# Side-chain swaps in a nanobody against a BrnT family toxin

The target was a BrnT family toxin from Verrucomicrobiota.

Target sequence: MRFDWDPLKNLSNQEKHGISFELAQTAFDDPDAIVALDAAHSGNLELRWWLLGKVKGKVLTVRYTHRPNGVIRIFGAAWWREGKKRYEEANGIT

Starting nanobody, numbered sequentially along the chain: EVQLVESGGGLVQPGGSLTLSCAASGSIDSNYVLAWYRQAPGKKRELVAGINGAGDDDYMDSVKGRFTISRDNAKNSVYLQMNSLRAEDTAVYYCAAILVVRFIAVEEYWGQGTLVTVSS

Modelled complex:
Amino acid sequence: MRFDWDPLKNLSNQEKHGISFELAQTAFDDPDAIVALDAAHSGNLELRWWLLGKVKGKVLTVRYTHRPNGVIRIFGAAWWREGKKRYEEANGIT
Amino acid sequence: EVQLVESGGGLVQPGGSLTLSCAASGSIDSNYVLAWYRQAPGKKRELVAGINGAGDDDYMDSVKGRFTISRDNAKNSVYLQMNSLRAEDTAVYYCAAILVVRFIAVEEYWGQGTLVTVSS
């Protein structure tokens, strides 16, 4: 599984949320991760997705899209409370 | 292979309601994300709403609070409840099923569409 991102967005995400995209890509290693369609931010040229996955014991919300050749492009990540709630409900954790 | 058939479209006045239904011919399980798209004349197709296998739903901004997507895996069906309809909601509405494997959309199946017309 290969990842890319805009380096400026990675820096901005670290400043805003304290999360690097290098860290965020490890959420994709969670066997219980949940994928959801980001309908509010999907355009007609590309679908945007949320991944809800554990990193260092906490549920991280990662925003990504598909690039050609099986590349996953990360463009946002945060410890979003709603993402944690949805992950826990889907996996039976309270 | 999944075949999808939409129904429930029609003519409705502004402020009215419609329920769209989409029946799948194959078994759709939790690995499918189900969605409604729409296409108005002269415009590009746009994603209206989506729902994953866990029941997490999301909406385009202009329909949020008015439209509700739901799924019934036992009936292999997805629904779109449309309330407070406006003229700009006039479009052909398409049901879609998106198979997600290892976080990547690998197959997309589409219905033929159902026309919704909102007019006085």
């Amino acid at each position: 599984m290969r990842f890319d991102w805009d380096p400026l967005k990675n820096l901005s995400n670290q400043e805003k949320h304290g999360i690097s995209f290098e860290l965020a890509q490890t959420a994709f290693d969670d066997p219980d991760a949940i994928v959801a369609l980001d309908a509010a931010h999907s355009g007609n040229l590309e679908l945007r997705w949320w991944l809800l996955g554990k990193v260092k014991g906490k549920v991280l919300t990662v925003r990504y899209t598909h690039r050609p050749n099986g590349v996953i492009r990360i463009f946002g990540a945060a410890w979003w409370r709603e993402g944690k709630k949805r992950y826990e409900e889907a996996n039976g954790i309270t | 292979e999944v075949q999808l058939v939409e129904s429930g479209g029609g003519l409705v006045q502004p402020g009215g309601s419609l329920t769209l239904s989409c029946a799948a011919s194959g078994s759709i399980d939790s690995n499918y994300v189900l969605a409604w798209y729409r296409q108005a004349p002269g415009k590009k197709r746009e994603l209206v709403a989506g729902i994953n296998g866990a029941g997490d739903d999301d909406y385009m901004d202009s329909v949020k609070g008015r439209f509700t997507i739901s799924r019934d895996n036992a009936k292999n069906s997805v629904y779109l409840q449309m309330n407070s309809l406006r003229a700009e909601d006039t479009a052909v509405y398409y049901c879609a099923a998106i198979l997600v494997v290892r976080f990547i959309a690998v197959e997309e199946y589409w219905g033929q569409g159902t026309l919704v017309t909102v007019s006085s």

All structures and binding effects here were computed rather than measured, and would need confirming by experiment.

## R to Y at position 102, I to L at 104

With R to Y at position 102 and I to L at 104, the nanobody's predicted engagement with the target faded. In its CDR3 loop, R102 had grazed target M1, while I104 had rested against target H66 and G70. The variant had no reliable placement, so contacts could not explain the loss.

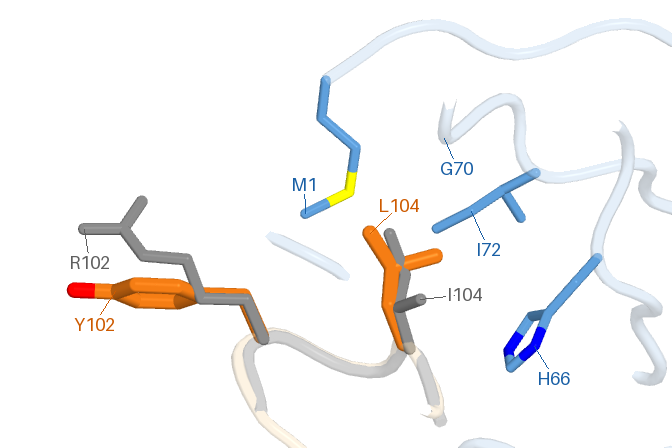
The swaps R to Y at 102 and I to L at 104, with old side chains in gray, new ones in orange, and target M1, H66, G70 and I72 in blue. Only one of the repeated predictions is pictured each time, with dashes for its possible hydrogen bonds; the text goes by what most predictions agree on, which may be fewer bonds.

## D to N at position 56

Given D to N at position 56, predicted binding rose, and this variant became the current lead. This CDR2 residue lay against target R86 both before and after. Removing a negative charge beside an arginine is not an obvious gain, and the contacts left it unexplained.

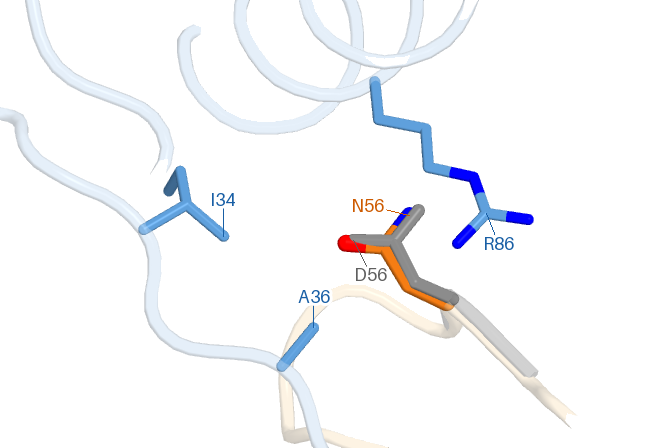
D to N at position 56, beside target I34, A36 and R86.

## N to D at position 52, D to S at 58

Swapping N to D at position 52 and D to S at 58 strongly disfavored modelled binding. Binder N52 had hydrogen-bonded to the backbone of target V35, and binder D58 to that of target A39 and A40. No dependable pose emerged, and this step alone could not apportion the blame.

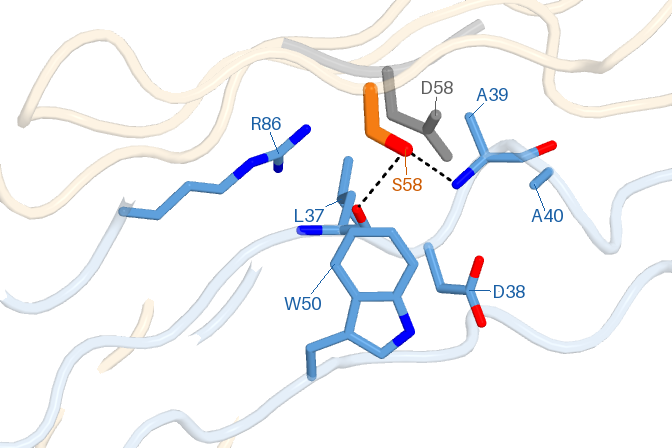
D to S at position 58, with target L37 through A40, W50 and R86.

## N to L at position 52, Y to V at 59

Computed engagement weakened with N to L at position 52 and Y to V at 59. Leucine, whose side chain cannot hydrogen-bond, only brushed target V35, and position 59 lost its backbone bond to target A40. The framework gained contacts with target L45 and L47, but binder contacts with target L37, R86 and A90 were lost.

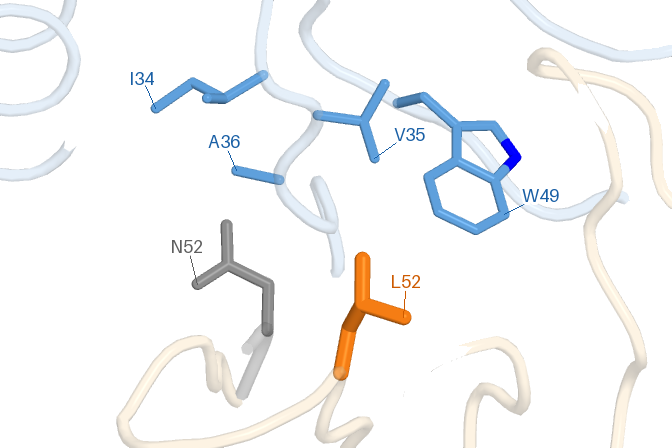
N to L at position 52, near target I34, V35, A36 and W49.

## F to M at position 103, E to N at 108

Predicted binding dropped sharply given F to M at position 103 and E to N at 108. Binder F103 had nestled among target M1, F28, V35 and L51, a hydrophobic pocket suited to an aromatic ring. Methionine no longer reached M1, and binder I104 left target G70. Position 108 also lost its faint touch on target L47.

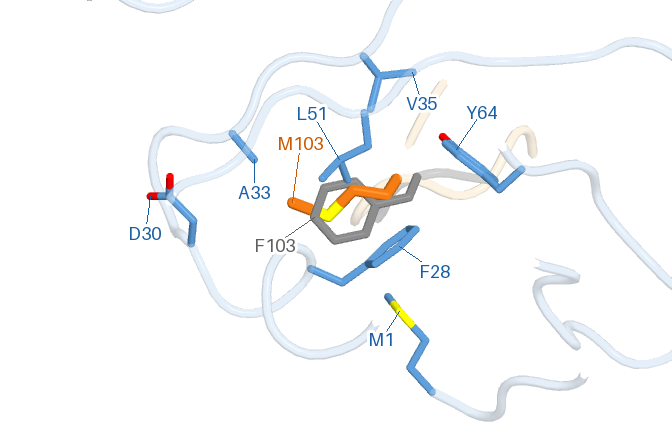
F to M at position 103, among target M1, F28, V35, L51 and Y64.

## I to R at position 98, F to I at 103

Together, I to R at position 98 and F to I at 103 heavily disfavored predicted binding. Binder I98 had leaned on target W49. The variant could not be placed with confidence, but a charge beside that tryptophan and a smaller, branched residue in the F103 pocket were both plausible costs.

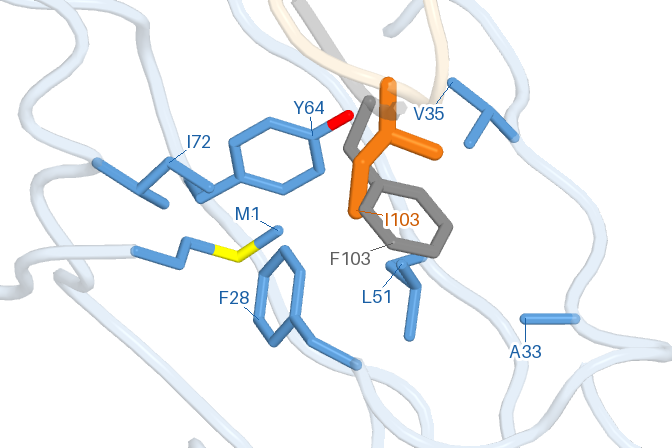
F to I at position 103, with target M1, F28, V35 and L51.

## D to I at position 58

The variant with D to I at position 58 showed weaker modelled engagement. Isoleucine removed a like charge near target D38 and lay along target L37 through A40, but gave up the hydrogen bonds to their backbone. The pose moved, taking binder K44 off target N44 and binder L47 off target L37 and A39. Relieving the repulsion apparently did not repay those losses.

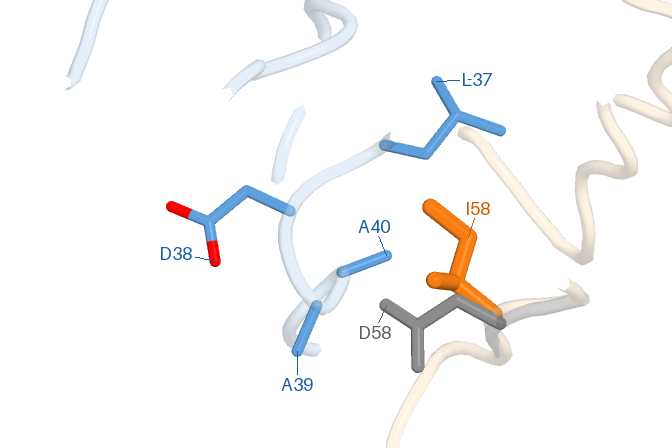
D to I at position 58 beside target L37 through A40, with the old binder laid onto the new pose.

## D to M at position 58

Computed binding fell with D to M at position 58. Methionine touched target L37, A39 and A40 without replacing aspartate's hydrogen bonds. The nanobody shifted again, trading the same framework contacts for new ones at target G43 and L45. Two nonpolar swaps now suggested that this position helped set the pose through polar bonds.

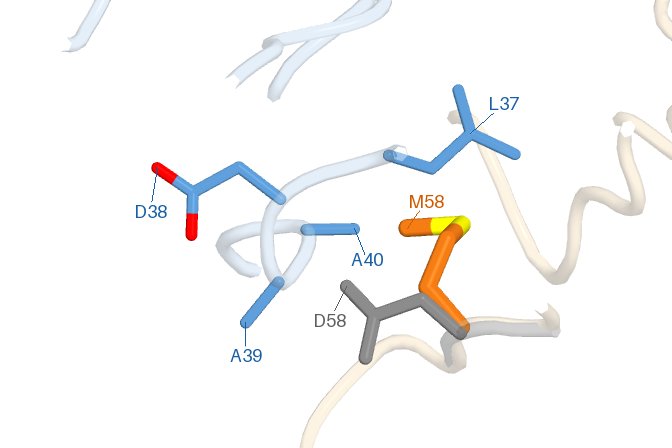
D to M at position 58 near target L37 through A40, with the old binder superimposed on the new pose.

## F to W at position 103, A to I at 105

Within CDR3, F to W at position 103 and A to I at 105 disfavored predicted binding. Tryptophan reached target I72 and bonded to the backbone of target F28, but lost target V35 and Y64. Isoleucine added target W49. Between them, binder I104 came away from target H66 and G70, perhaps because two bulkier neighbors crowded the loop.

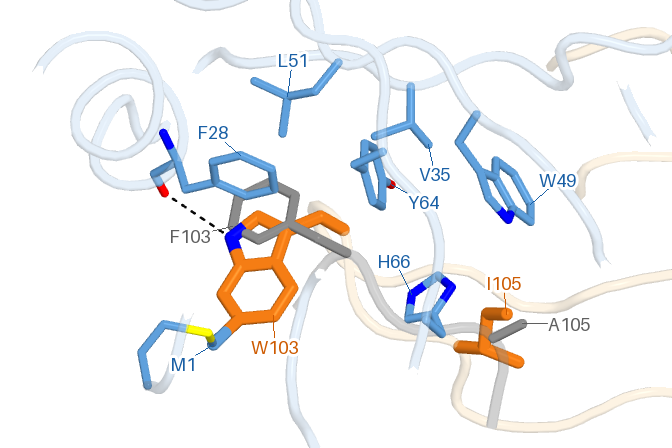
F to W at 103 and A to I at 105, with target F28, V35, W49, Y64 and H66.

## N to Y at position 56, F to M at 103

With N to Y at position 56 and F to M at 103, engagement was predicted to fade. Tyrosine added hydrogen bonds to target E89 and the backbone of target R86. However, methionine again missed target M1, binder I104 lost target G70, and binder A54 lost target A90.

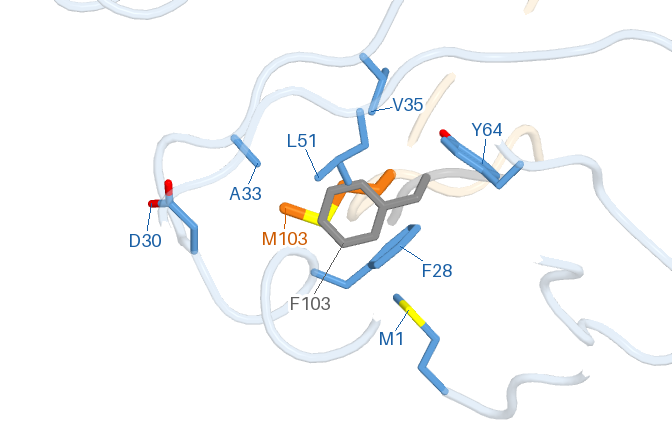
F to M at position 103, amid target M1, F28, A33, V35 and L51.

## D to I at position 58, Y to K at 59

Modelled binding fell steeply given D to I at position 58 and Y to K at 59. Both original residues had hydrogen-bonded to the backbone of target A40, and the variant found no trustworthy pose. Isoleucine alone had cost less, suggesting that lysine added to the damage.

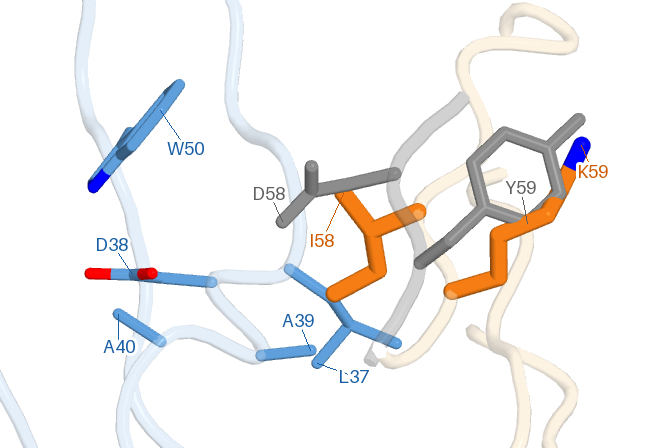
D to I at 58 and Y to K at 59, alongside target L37 through A40 and W50.

## N to Y at position 56, F to L at 103

Pairing N to Y at position 56 with F to L at 103 disfavored computed binding. Tyrosine again bonded to target R86 and E89, and also touched target I34. Leucine stayed in the pocket but lost target M1 and the backbone bond to target Y64. The extra CDR2 contacts seemed unable to offset a poorer fit in CDR3.

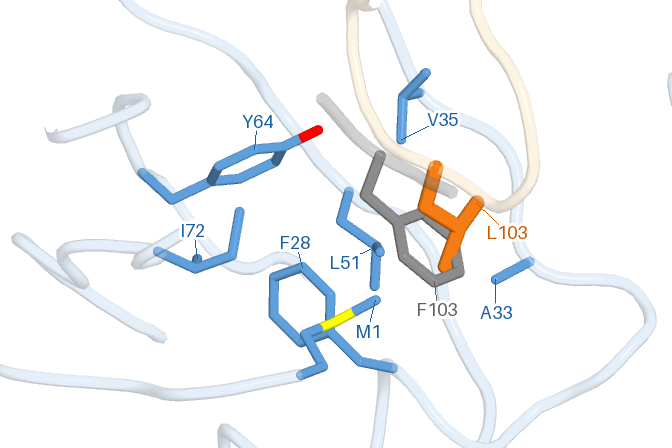
F to L at position 103, among target M1, F28, V35, L51 and Y64.

## D to Y at position 58, V to L at 100

Predicted engagement declined in the variant with D to Y at position 58 and V to L at 100. Tyrosine bonded to the target backbone at L37 instead of A39 and A40, while leucine kept target W49 and added V35. The nanobody repositioned, losing contacts with target N44, R86 and A90.

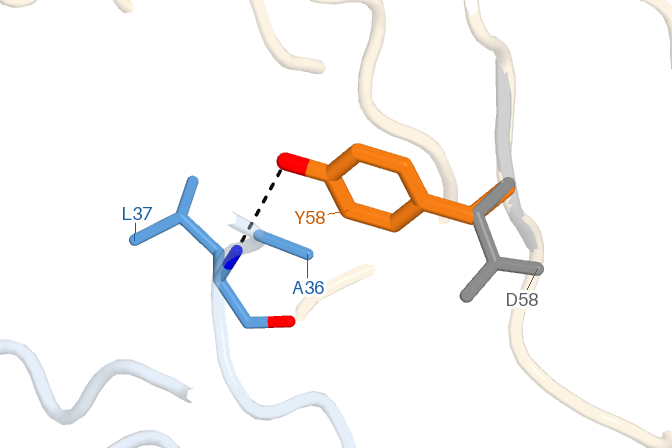
D to Y at position 58 by target A36 and L37, with the old binder overlaid on the new pose.

## D to A at position 58, F to L at 103

Given D to A at position 58 and F to L at 103, expected binding plunged. There was no reliable complex to inspect. Alanine cannot make aspartate's side-chain hydrogen bonds and leucine is smaller than phenylalanine, so two anchors may have loosened at once.

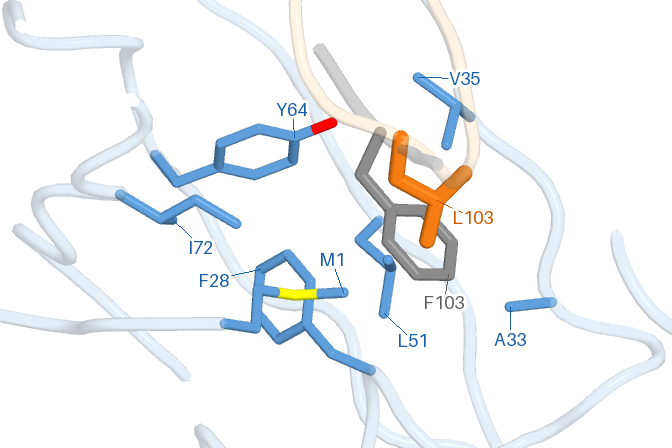
F to L at position 103, with target M1, F28, V35, L51 and I72.

## V to Y at position 33

In CDR1, V to Y at position 33 strongly disfavored predicted binding. The compact valine had sat against target L37 and W49. With tyrosine, no convincing arrangement emerged, possibly because its ring was too large for that space.

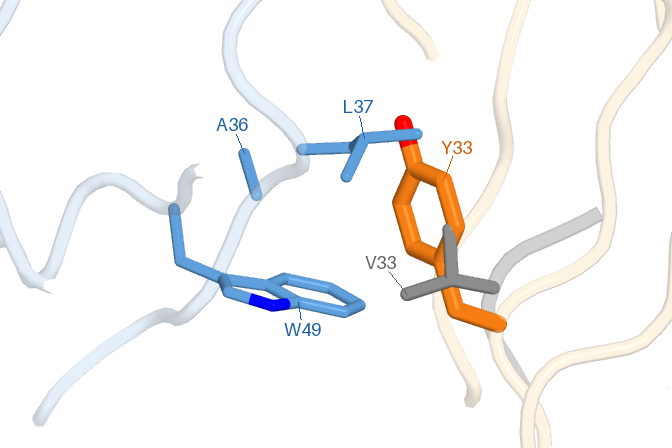
V to Y at position 33, next to target A36, L37 and W49.

## D to S at position 58, Y to L at 59

Modelled engagement intensified with D to S at position 58 and Y to L at 59, and both joined N56 in the current lead. Serine bonded to the backbone of target L37 and A39 and touched target W50, with no charge to repel target D38. Leucine lost the backbone bond to target A40, making serine the likelier contributor, though it was not tested alone. In hindsight, this cast suspicion on N to D at position 52, serine's earlier partner.

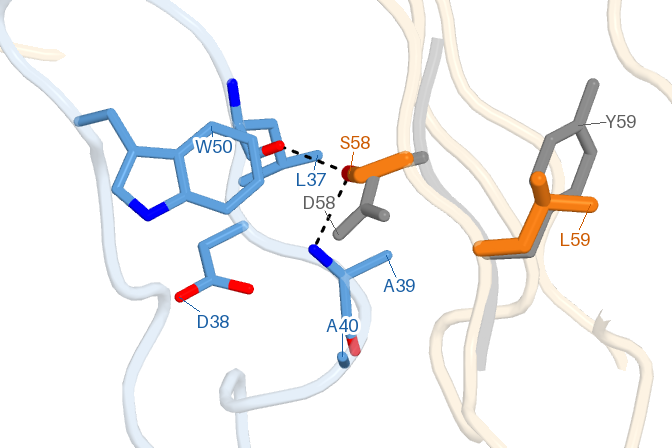
D to S at 58 and Y to L at 59, with target L37 through A40 and W50.

## L to Y at position 59, A to P at 105

Predicted binding rose given L to Y at position 59 and A to P at 105, and both were carried into the current lead. With tyrosine restored, the backbone bond to target A40 returned. Proline kept alanine's contact with target W49 and added H66, and its ring may also have stiffened CDR3. Binder I104 lost target I72, and either swap could have supplied the gain.

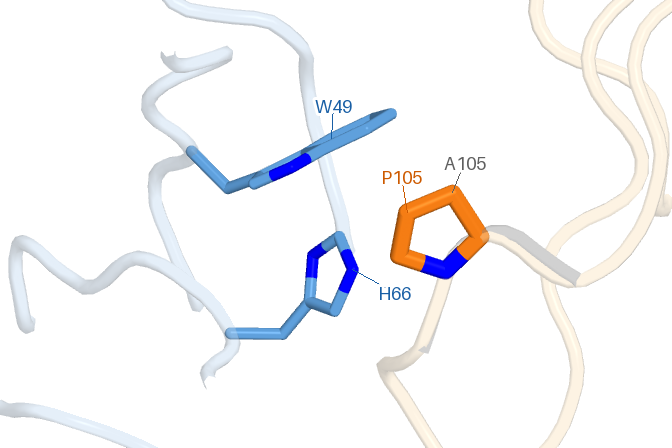
A to P at position 105, beside target W49 and H66.

## N to Y at position 52

Swapping N to Y at position 52 greatly disfavored computed binding. Tyrosine lay against target V35 but lost asparagine's hydrogen bond to its backbone. Binder N56 also left target R86, and binder S58 left target W50, suggesting that the small amide had helped seat the whole CDR2 loop.

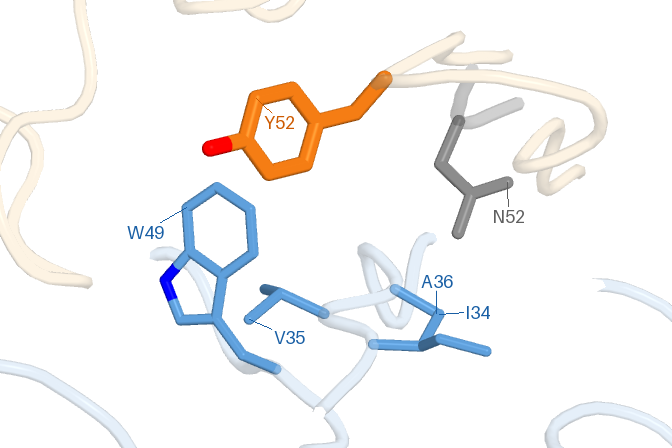
N to Y at position 52, near target I34, V35, A36 and W49.

## The final design: D to N at 56, D to S at 58, A to P at 105

The best design overall carried these three swaps, with position 59 back at its original tyrosine. Its interface was modelled with confidence, and its predicted binding was far better than the starting nanobody's.

Final sequence: EVQLVESGGGLVQPGGSLTLSCAASGSIDSNYVLAWYRQAPGKKRELVAGINGAGNDSYMDSVKGRFTISRDNAKNSVYLQMNSLRAEDTAVYYCAAILVVRFIPVEEYWGQGTLVTVSS

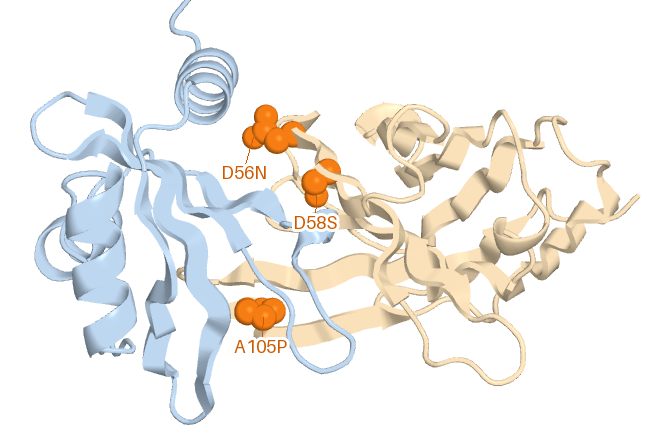
The whole final complex, with the target in pale blue, the binder in pale orange, and side chains that differ from the start as orange spheres.

## What this target wants from a binder

The predictions favored closely fitted hydrophobic side chains in CDR1 and CDR3. Binder F103 filled the pocket formed by target M1, F28, V35, L51, Y64 and I72. Every variant replacing it fared worse, although each carried a second swap. Binder V33, I98, V100 and P105 gathered around target W49, while binder I104 covered target H66 and G70.

In CDR2, the predictions favored small, neutral, polar side chains. Binder N52 and S58 hydrogen-bonded to the target backbone at V35, L37 and A39, and binder N56 did better than aspartate beside target R86. Binder Y59 added a backbone bond to target A40.

The models argued against tyrosine at binder positions 33 and 52, nonpolar residues at 58, and probably an acid there beside target D38. Larger side chains often gained local contacts while the interface lost others, so the favored swaps were compact ones that preserved the pose.